A phenylalanine on a short helix is the landmark of this site on a transporter from Bacillota. Beside it lie a run of strand, another helix and several loops, and a 65-residue minibinder reaches across them.

Target sequence: MEEVEEEETQEKETQLESNPTFEKQVVTLVNQVRKEHGLDPLQQSQRVGGVARDKSIDMAEHNYFSHQSPNYGSPFDMLEAYGISYRAAGENIAMGQGSPEQVMDSWMNSEGHRKNILSENFNQLGVGFIKEDGQTYWTQIFISN

Starting binder: RIVEYRLYGRNTAVSLVFDPDDDDDDDLFWAFDLEDAADDGFLYVVAVDDDGNEYWYEIAELLAQ

In silico complex, binder last:
Amino acid sequence: MEEVEEEETQEKETQLESNPTFEKQVVTLVNQVRKEHGLDPLQQSQRVGGVARDKSIDMAEHNYFSHQSPNYGSPFDMLEAYGISYRAAGENIAMGQGSPEQVMDSWMNSEGHRKNILSENFNQLGVGFIKEDGQTYWTQIFISN
Amino acid sequence: RIVEYRLYGRNTAVSLVFDPDDDDDDDLFWAFDLEDAADDGFLYVVAVDDDGNEYWYEIAELLAQ
């Protein structure tokens, strides 16, 4: 009877919670702010959104918060690994905000984040949201190609 | 030859890739201003050459000189 209880080995019971509605709401809020500034809307890209969500997953699963991923490298390396070409690209990340409105508020109150959101250099946007054990991770990836 | 510049702040990053078919790269010259980048919270600029080599510079050091 040398059976070891495996309940503690993590049944791969992931507590990663995606939320495509939150991701879409961030895109909507970005485009509302862009319209208020006389800018064209960014087109939501499913491919870029997949990269953004995978970035948020990576930060959550590997417990880091940085543009540099130990697994993917830079956001620009990540775009290349996914086969996404760009003439311009940008990334905003955030941790801890509980709603699309909160994270947009935080980004718009930061000069560098706001500059990405209001940039004329991009035409596409992808957003990734992940919640793990009460912690949230948000990624925006902007491109033009 | 440098084909891309990247700016890194704490939680924001941006890249612009130069168009090799554009001999008149006025857009590249305005791609960033170091004082504006510093004011926006960027800490590093990275130049990337056509072999993929990265050259990292601290913005504060560039502005000091």

All structures and binding outcomes here are computed predictions, not measurements.

The landmark is the target's Phe76, which meets the binder's Arg6, Tyr8, Ala13 and Ser15. Binder residues 11, 13, 15 and 17 pair backbone to backbone with the target's Ile93, Glu91, Ala89 and Arg87. Each candidate is made from the best design so far, called the template, and compared with it. Mutations are always in the binder.

Problem: What does V14F do in the binder's second strand?

Solution: The candidate is predicted to bind more tightly and becomes the template. Val14 only grazes the target's Phe76, Ala89, Gly90, Asn116 and Phe122, whereas Phe14 rests against Asn121 and Phe122. The larger ring probably covers surface that valine cannot reach.

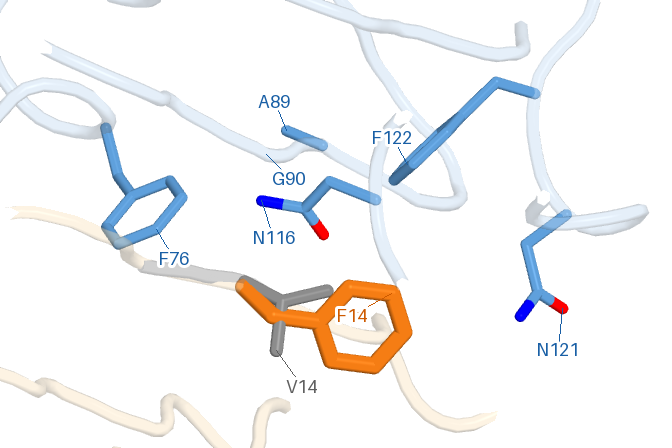
V14F near target Asn116, Asn121 and Phe122, with the old side chain gray, the new one orange and target residues blue. Each close-up shows one of several predicted models, with close polar atoms joined by dashes; the text goes by what most predictions agree on, which may be fewer bonds.

Problem: How does E4D fare in the first strand?

Solution: It is far inferior by the score. Glu4 hydrogen-bonds to the target's Tyr86 and lies against it, but with Asp4 no reliable pose emerges. The charge is unchanged, so the likely difficulty is reach: aspartate is one methylene shorter.

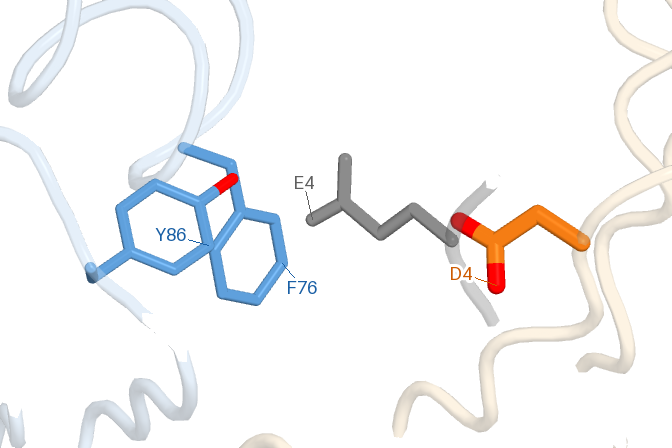
E4D overlaid on the template's pose, with target Phe76 and Tyr86.

Problem: What follows from S15A+L16I in the second strand?

Solution: Predicted binding is tighter, and both mutations enter the template. Like serine, Ala15 touches the target's Phe76 and pairs with the backbone of Ala89. Leu16 lies against target Ala88 and Asn121, while Ile16 only brushes Arg87 and Ala88. The binder's Thr12 also gains a hydrogen bond to the backbone of target Gly112. Alanine may suit an aromatic neighbour, and branched isoleucine favors strands, but neither mutation can be credited alone.

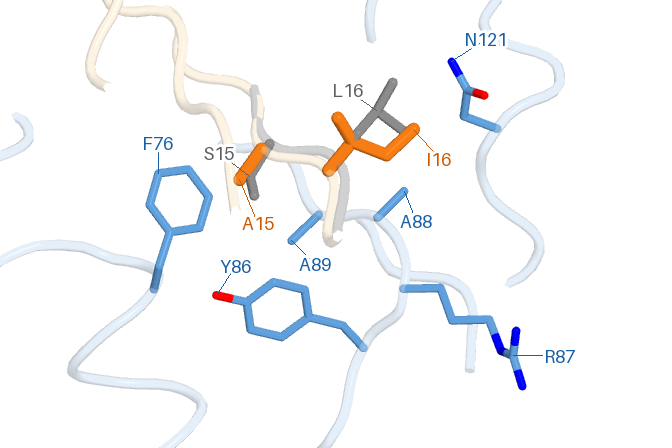
S15A+L16I with target Phe76, Arg87, Ala88, Ala89 and Asn121.

Problem: What is the effect of D39R in the binder's helix?

Solution: The score is essentially unchanged, and the template stays. Aspartate and arginine both make only glancing contact with the target's Glu111. Reversing the charge might seem attractive near a glutamate, but this position is apparently too peripheral to profit.

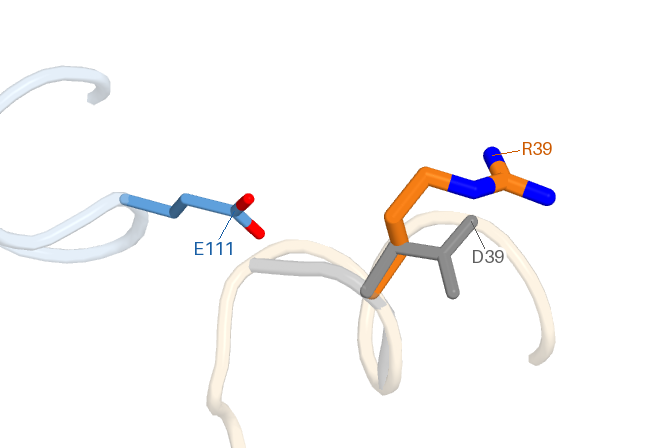
D39R beside target Glu111.

Problem: How does D40Y compare, one residue along?

Solution: This candidate is predicted to bind much more weakly. Asp40 forms a salt bridge with the target's Lys115, though it also sits near the like charge of Glu111. Tyr40 leans on both and keeps the backbone hydrogen bond to Gly112, but cannot form the salt bridge. That attraction seems to be worth more than relief from the repulsion.

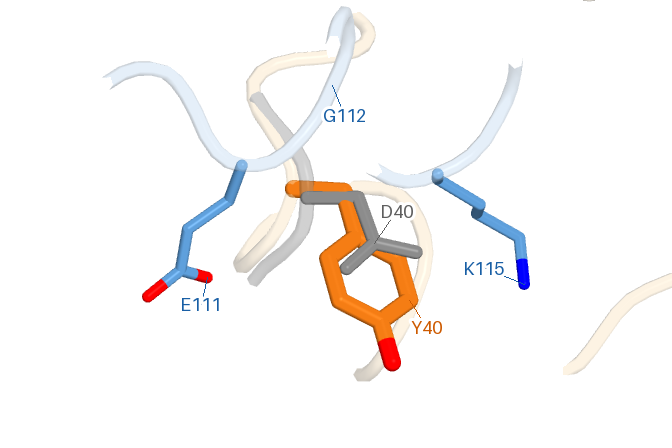
D40Y with target Glu111, Gly112 and Lys115.

Problem: What comes of T12E in the second strand?

Solution: By the score it is far inferior. Thr12 fits against the target's Gly112 and His113 and hydrogen-bonds to Asn92, Asn116 and the Gly112 backbone, while its own backbone bonds to His67. With Glu12, the binder cannot be placed with confidence. A long, charged side chain probably does not fit this close polar niche.

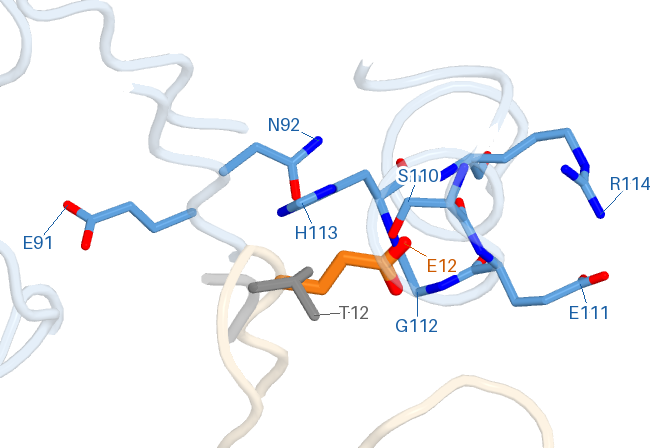
T12E overlaid on the template's pose, with target Glu91, Asn92, Gly112 and His113.

Problem: What does D40E do in the helix?

Solution: The candidate is about level with the template, which is retained. Glu40 preserves the salt bridge to the target's Lys115 and the backbone bond to Gly112, and lies against Glu111. The binder's Asn11 adds contacts with target Ile93 and His113, to no net benefit. Taken with the tyrosine result, this suggests that charge matters more than length at position 40.

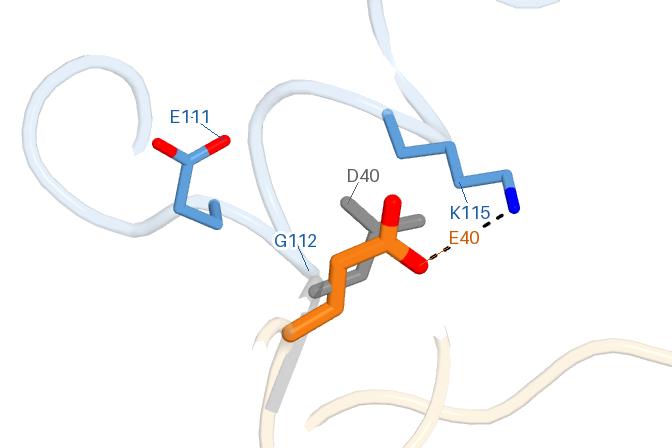
D40E with target Glu111, Gly112 and Lys115.

Problem: How does R6Y+D39H, spanning the first strand and the helix, turn out?

Solution: Much weaker binding is predicted, and no dependable pose is found. In the template, Arg6 lies on the target's Phe76 and forms a salt bridge with Asp77, which tyrosine cannot reproduce. Asp39 hardly meets target Glu111 and has already tolerated arginine. Suspicion therefore falls on R6Y, although the pair does not isolate it.

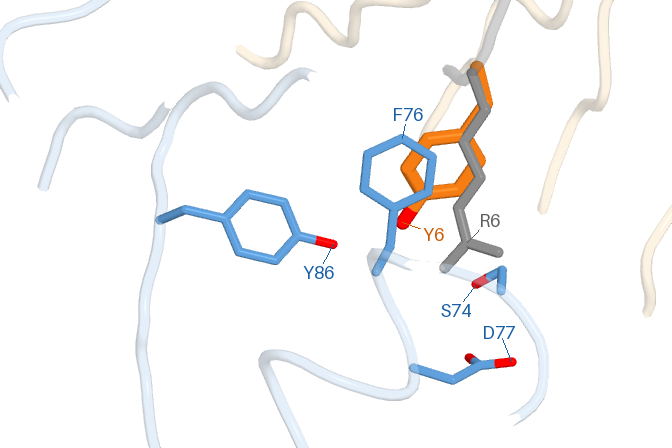
R6Y overlaid on the template's pose, with target Ser74, Phe76, Asp77 and Tyr86.

Problem: What happens with A13S in the second strand?

Solution: It proves far inferior by the score. Ala13 nestles against the target's His67 and Phe76 and pairs with the backbone of Glu91. Ser13 keeps all this and adds hydrogen bonding to His67, while the binder's Asn11 gains contact with target Ile93. These contacts do not explain the drop. One possibility is that burying a hydroxyl between two rings costs more than its hydrogen bond returns.

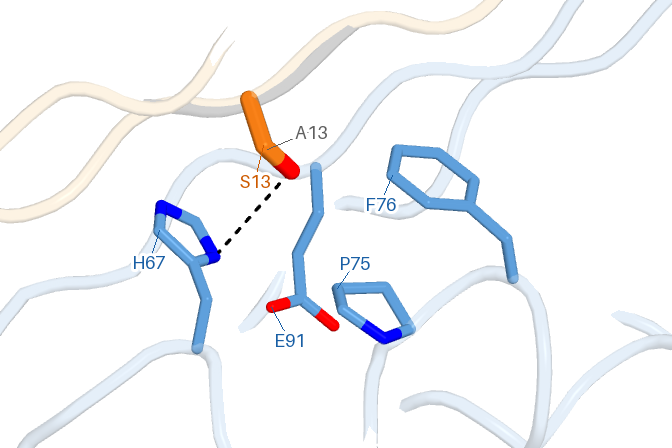
A13S with target His67, Pro75, Phe76 and Glu91.

Problem: What does N11D change in the loop between the first two strands?

Solution: The candidate is superior by the score and takes over as the template. Both residues touch the target's Phe65 and His113 and make backbone bonds to Ile93 and His113. Asp11 gives up a backbone bond to His67, but rests against Ile93 and adds a side-chain hydrogen bond to His113. The binder's Tyr8 also picks up target Ser74. A carboxylate is a strong acceptor for histidine, which may account for the gain.

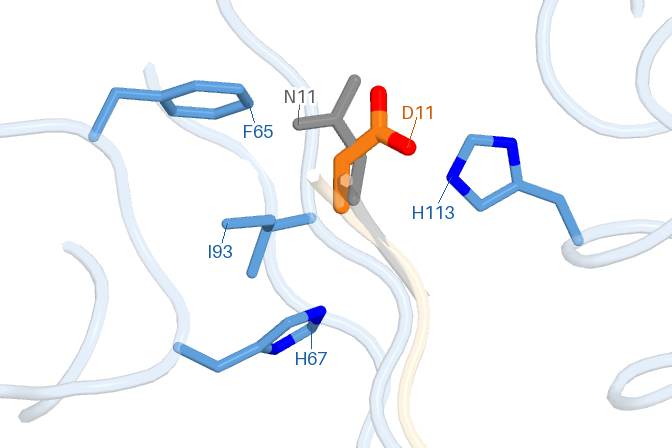
N11D with target Phe65, His67, Ile93 and His113.

Problem: How does D11G+A15V fare across the loop and second strand?

Solution: It is expected to bind far more weakly, and its pose is uncertain. Glycine removes the side chain that meets the target's Phe65, Ile93 and His113, and may loosen the loop. Valine adds bulk where Ala15 already touches target Phe76. Either mutation, or both, could be responsible.

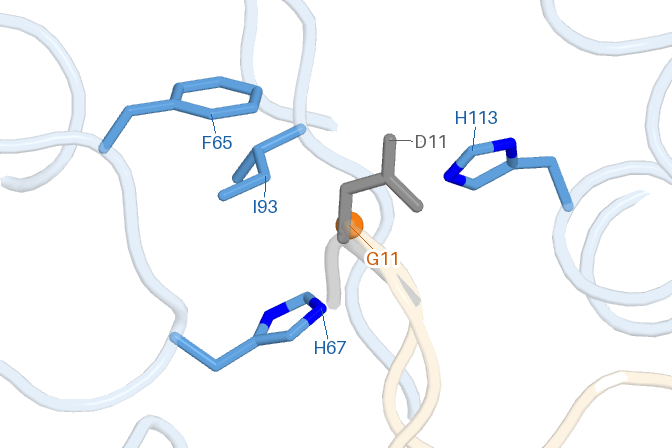
D11G overlaid on the template's pose, with target Phe65, His67, Ile93 and His113.

Problem: What results from T12S+F14R in the second strand?

Solution: The score marks it as far inferior. The binder adopts a different pose, in which neither new residue holds a steady contact with the target. Thr12's hydrogen bonds are gone, as is Phe14's packing with target Asn121 and Phe122. A flexible, charged arginine may be a poor substitute for the ring, but the two effects cannot be separated here.

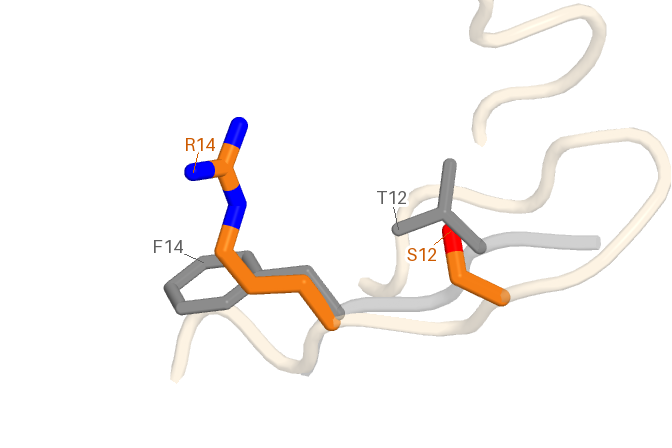
T12S+F14R with the template overlaid on the candidate's pose, and no target residue near enough to draw.

Problem: And what of T12S+D39E?

Solution: Predicted binding is weaker. Ser12 still touches the target's Gly112 and His113 and keeps its backbone bond to His67, but the hydrogen bonds to Asn92, Asn116 and Gly112 disappear. So does the salt bridge from binder Arg6 to target Asp77. Glu39, like aspartate, only skims target Glu111, making T12S the likelier cause. Threonine's methyl group may hold its hydroxyl in position. The milder loss here also suggests that F14R contributes to the previous result.

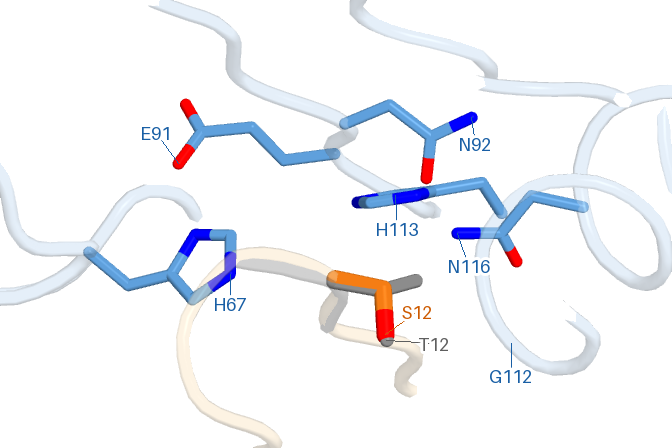
T12S with target His67, Asn92, Gly112, His113 and Asn116.

Problem: How does A13Q perform in the second strand?

Solution: It is predicted to bind far more weakly, with no trustworthy pose. Ala13 fits its methyl against the target's His67 and Phe76 while its backbone bonds to His67, Glu91 and Asn116. Glutamine is probably too long for this space and, like serine, brings a polar group to a spot that seems to prefer a small nonpolar one.

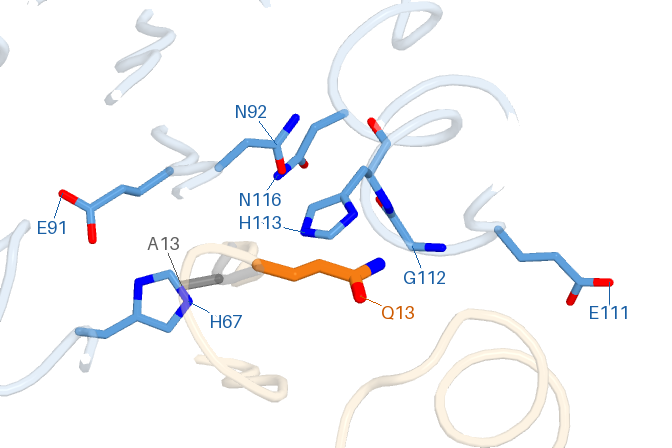
A13Q overlaid on the template's pose, with target His67, Glu91, Asn92 and Asn116.

Problem: What is the outcome of Y8N in the first strand?

Solution: This candidate is far inferior by the score. Tyr8 spreads across the target's His67, Ser74 and Phe76, whereas Asn8 yields no convincing placement of the binder. A short amide presumably cannot replace the broad face of an aromatic ring.

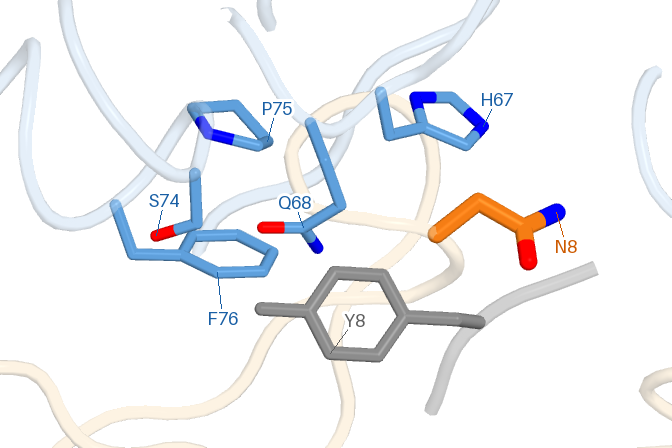
Y8N overlaid on the template's pose, with target His67, Ser74 and Phe76.

Problem: Where does R6H+D39N stand?

Solution: The prediction is for weaker binding, so the template remains. His6 keeps Arg6's contact with the target's Phe76 but loses the salt bridge to Asp77. Asn39 stays as marginal to target Glu111 as aspartate. The lost salt bridge is the likeliest cause, since histidine is shorter and mostly uncharged, though neither mutation is tested alone.

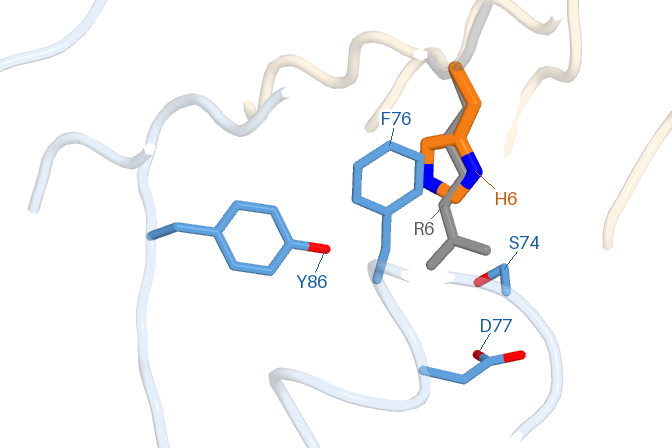
R6H with target Ser74, Phe76, Asp77 and Tyr86.

The best design overall carries N11D+V14F+S15A+L16I. It is far superior to the starting binder by the score, and its interface is predicted with confidence.

Final binder: RIVEYRLYGRDTAFAIVFDPDDDDDDDLFWAFDLEDAADDGFLYVVAVDDDGNEYWYEIAELLAQ

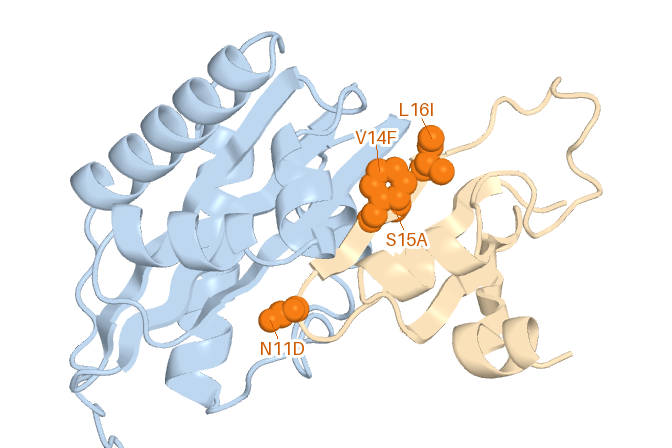
The whole final complex, with the target pale blue, the binder pale orange and side chains that differ from the start as orange spheres.

For this target, the predictions favor a binder whose residues 11 to 17 pair with the strand running from target Arg87 to Ile93. Along that stretch they favor aspartate at 11 for His113, threonine at 12 for Asn92, Gly112 and Asn116, alanine at 13 against His67 and Phe76, and phenylalanine at 14 for Asn121 and Phe122. Alanine at 15 and isoleucine at 16 are favored as a pair.

Around this core, the modelled interface prefers glutamate at binder position 4 to reach Tyr86, arginine at 6 for Phe76 and Asp77, tyrosine at 8 over His67, Ser74 and Phe76, and either acidic residue at 40 for Lys115. Position 39 appears to contribute little. The predictions argue against shortening the side chains at 4 or 8, putting a long charged residue at 12 or a polar one at 13, and giving up the salt bridges at 6 and 40.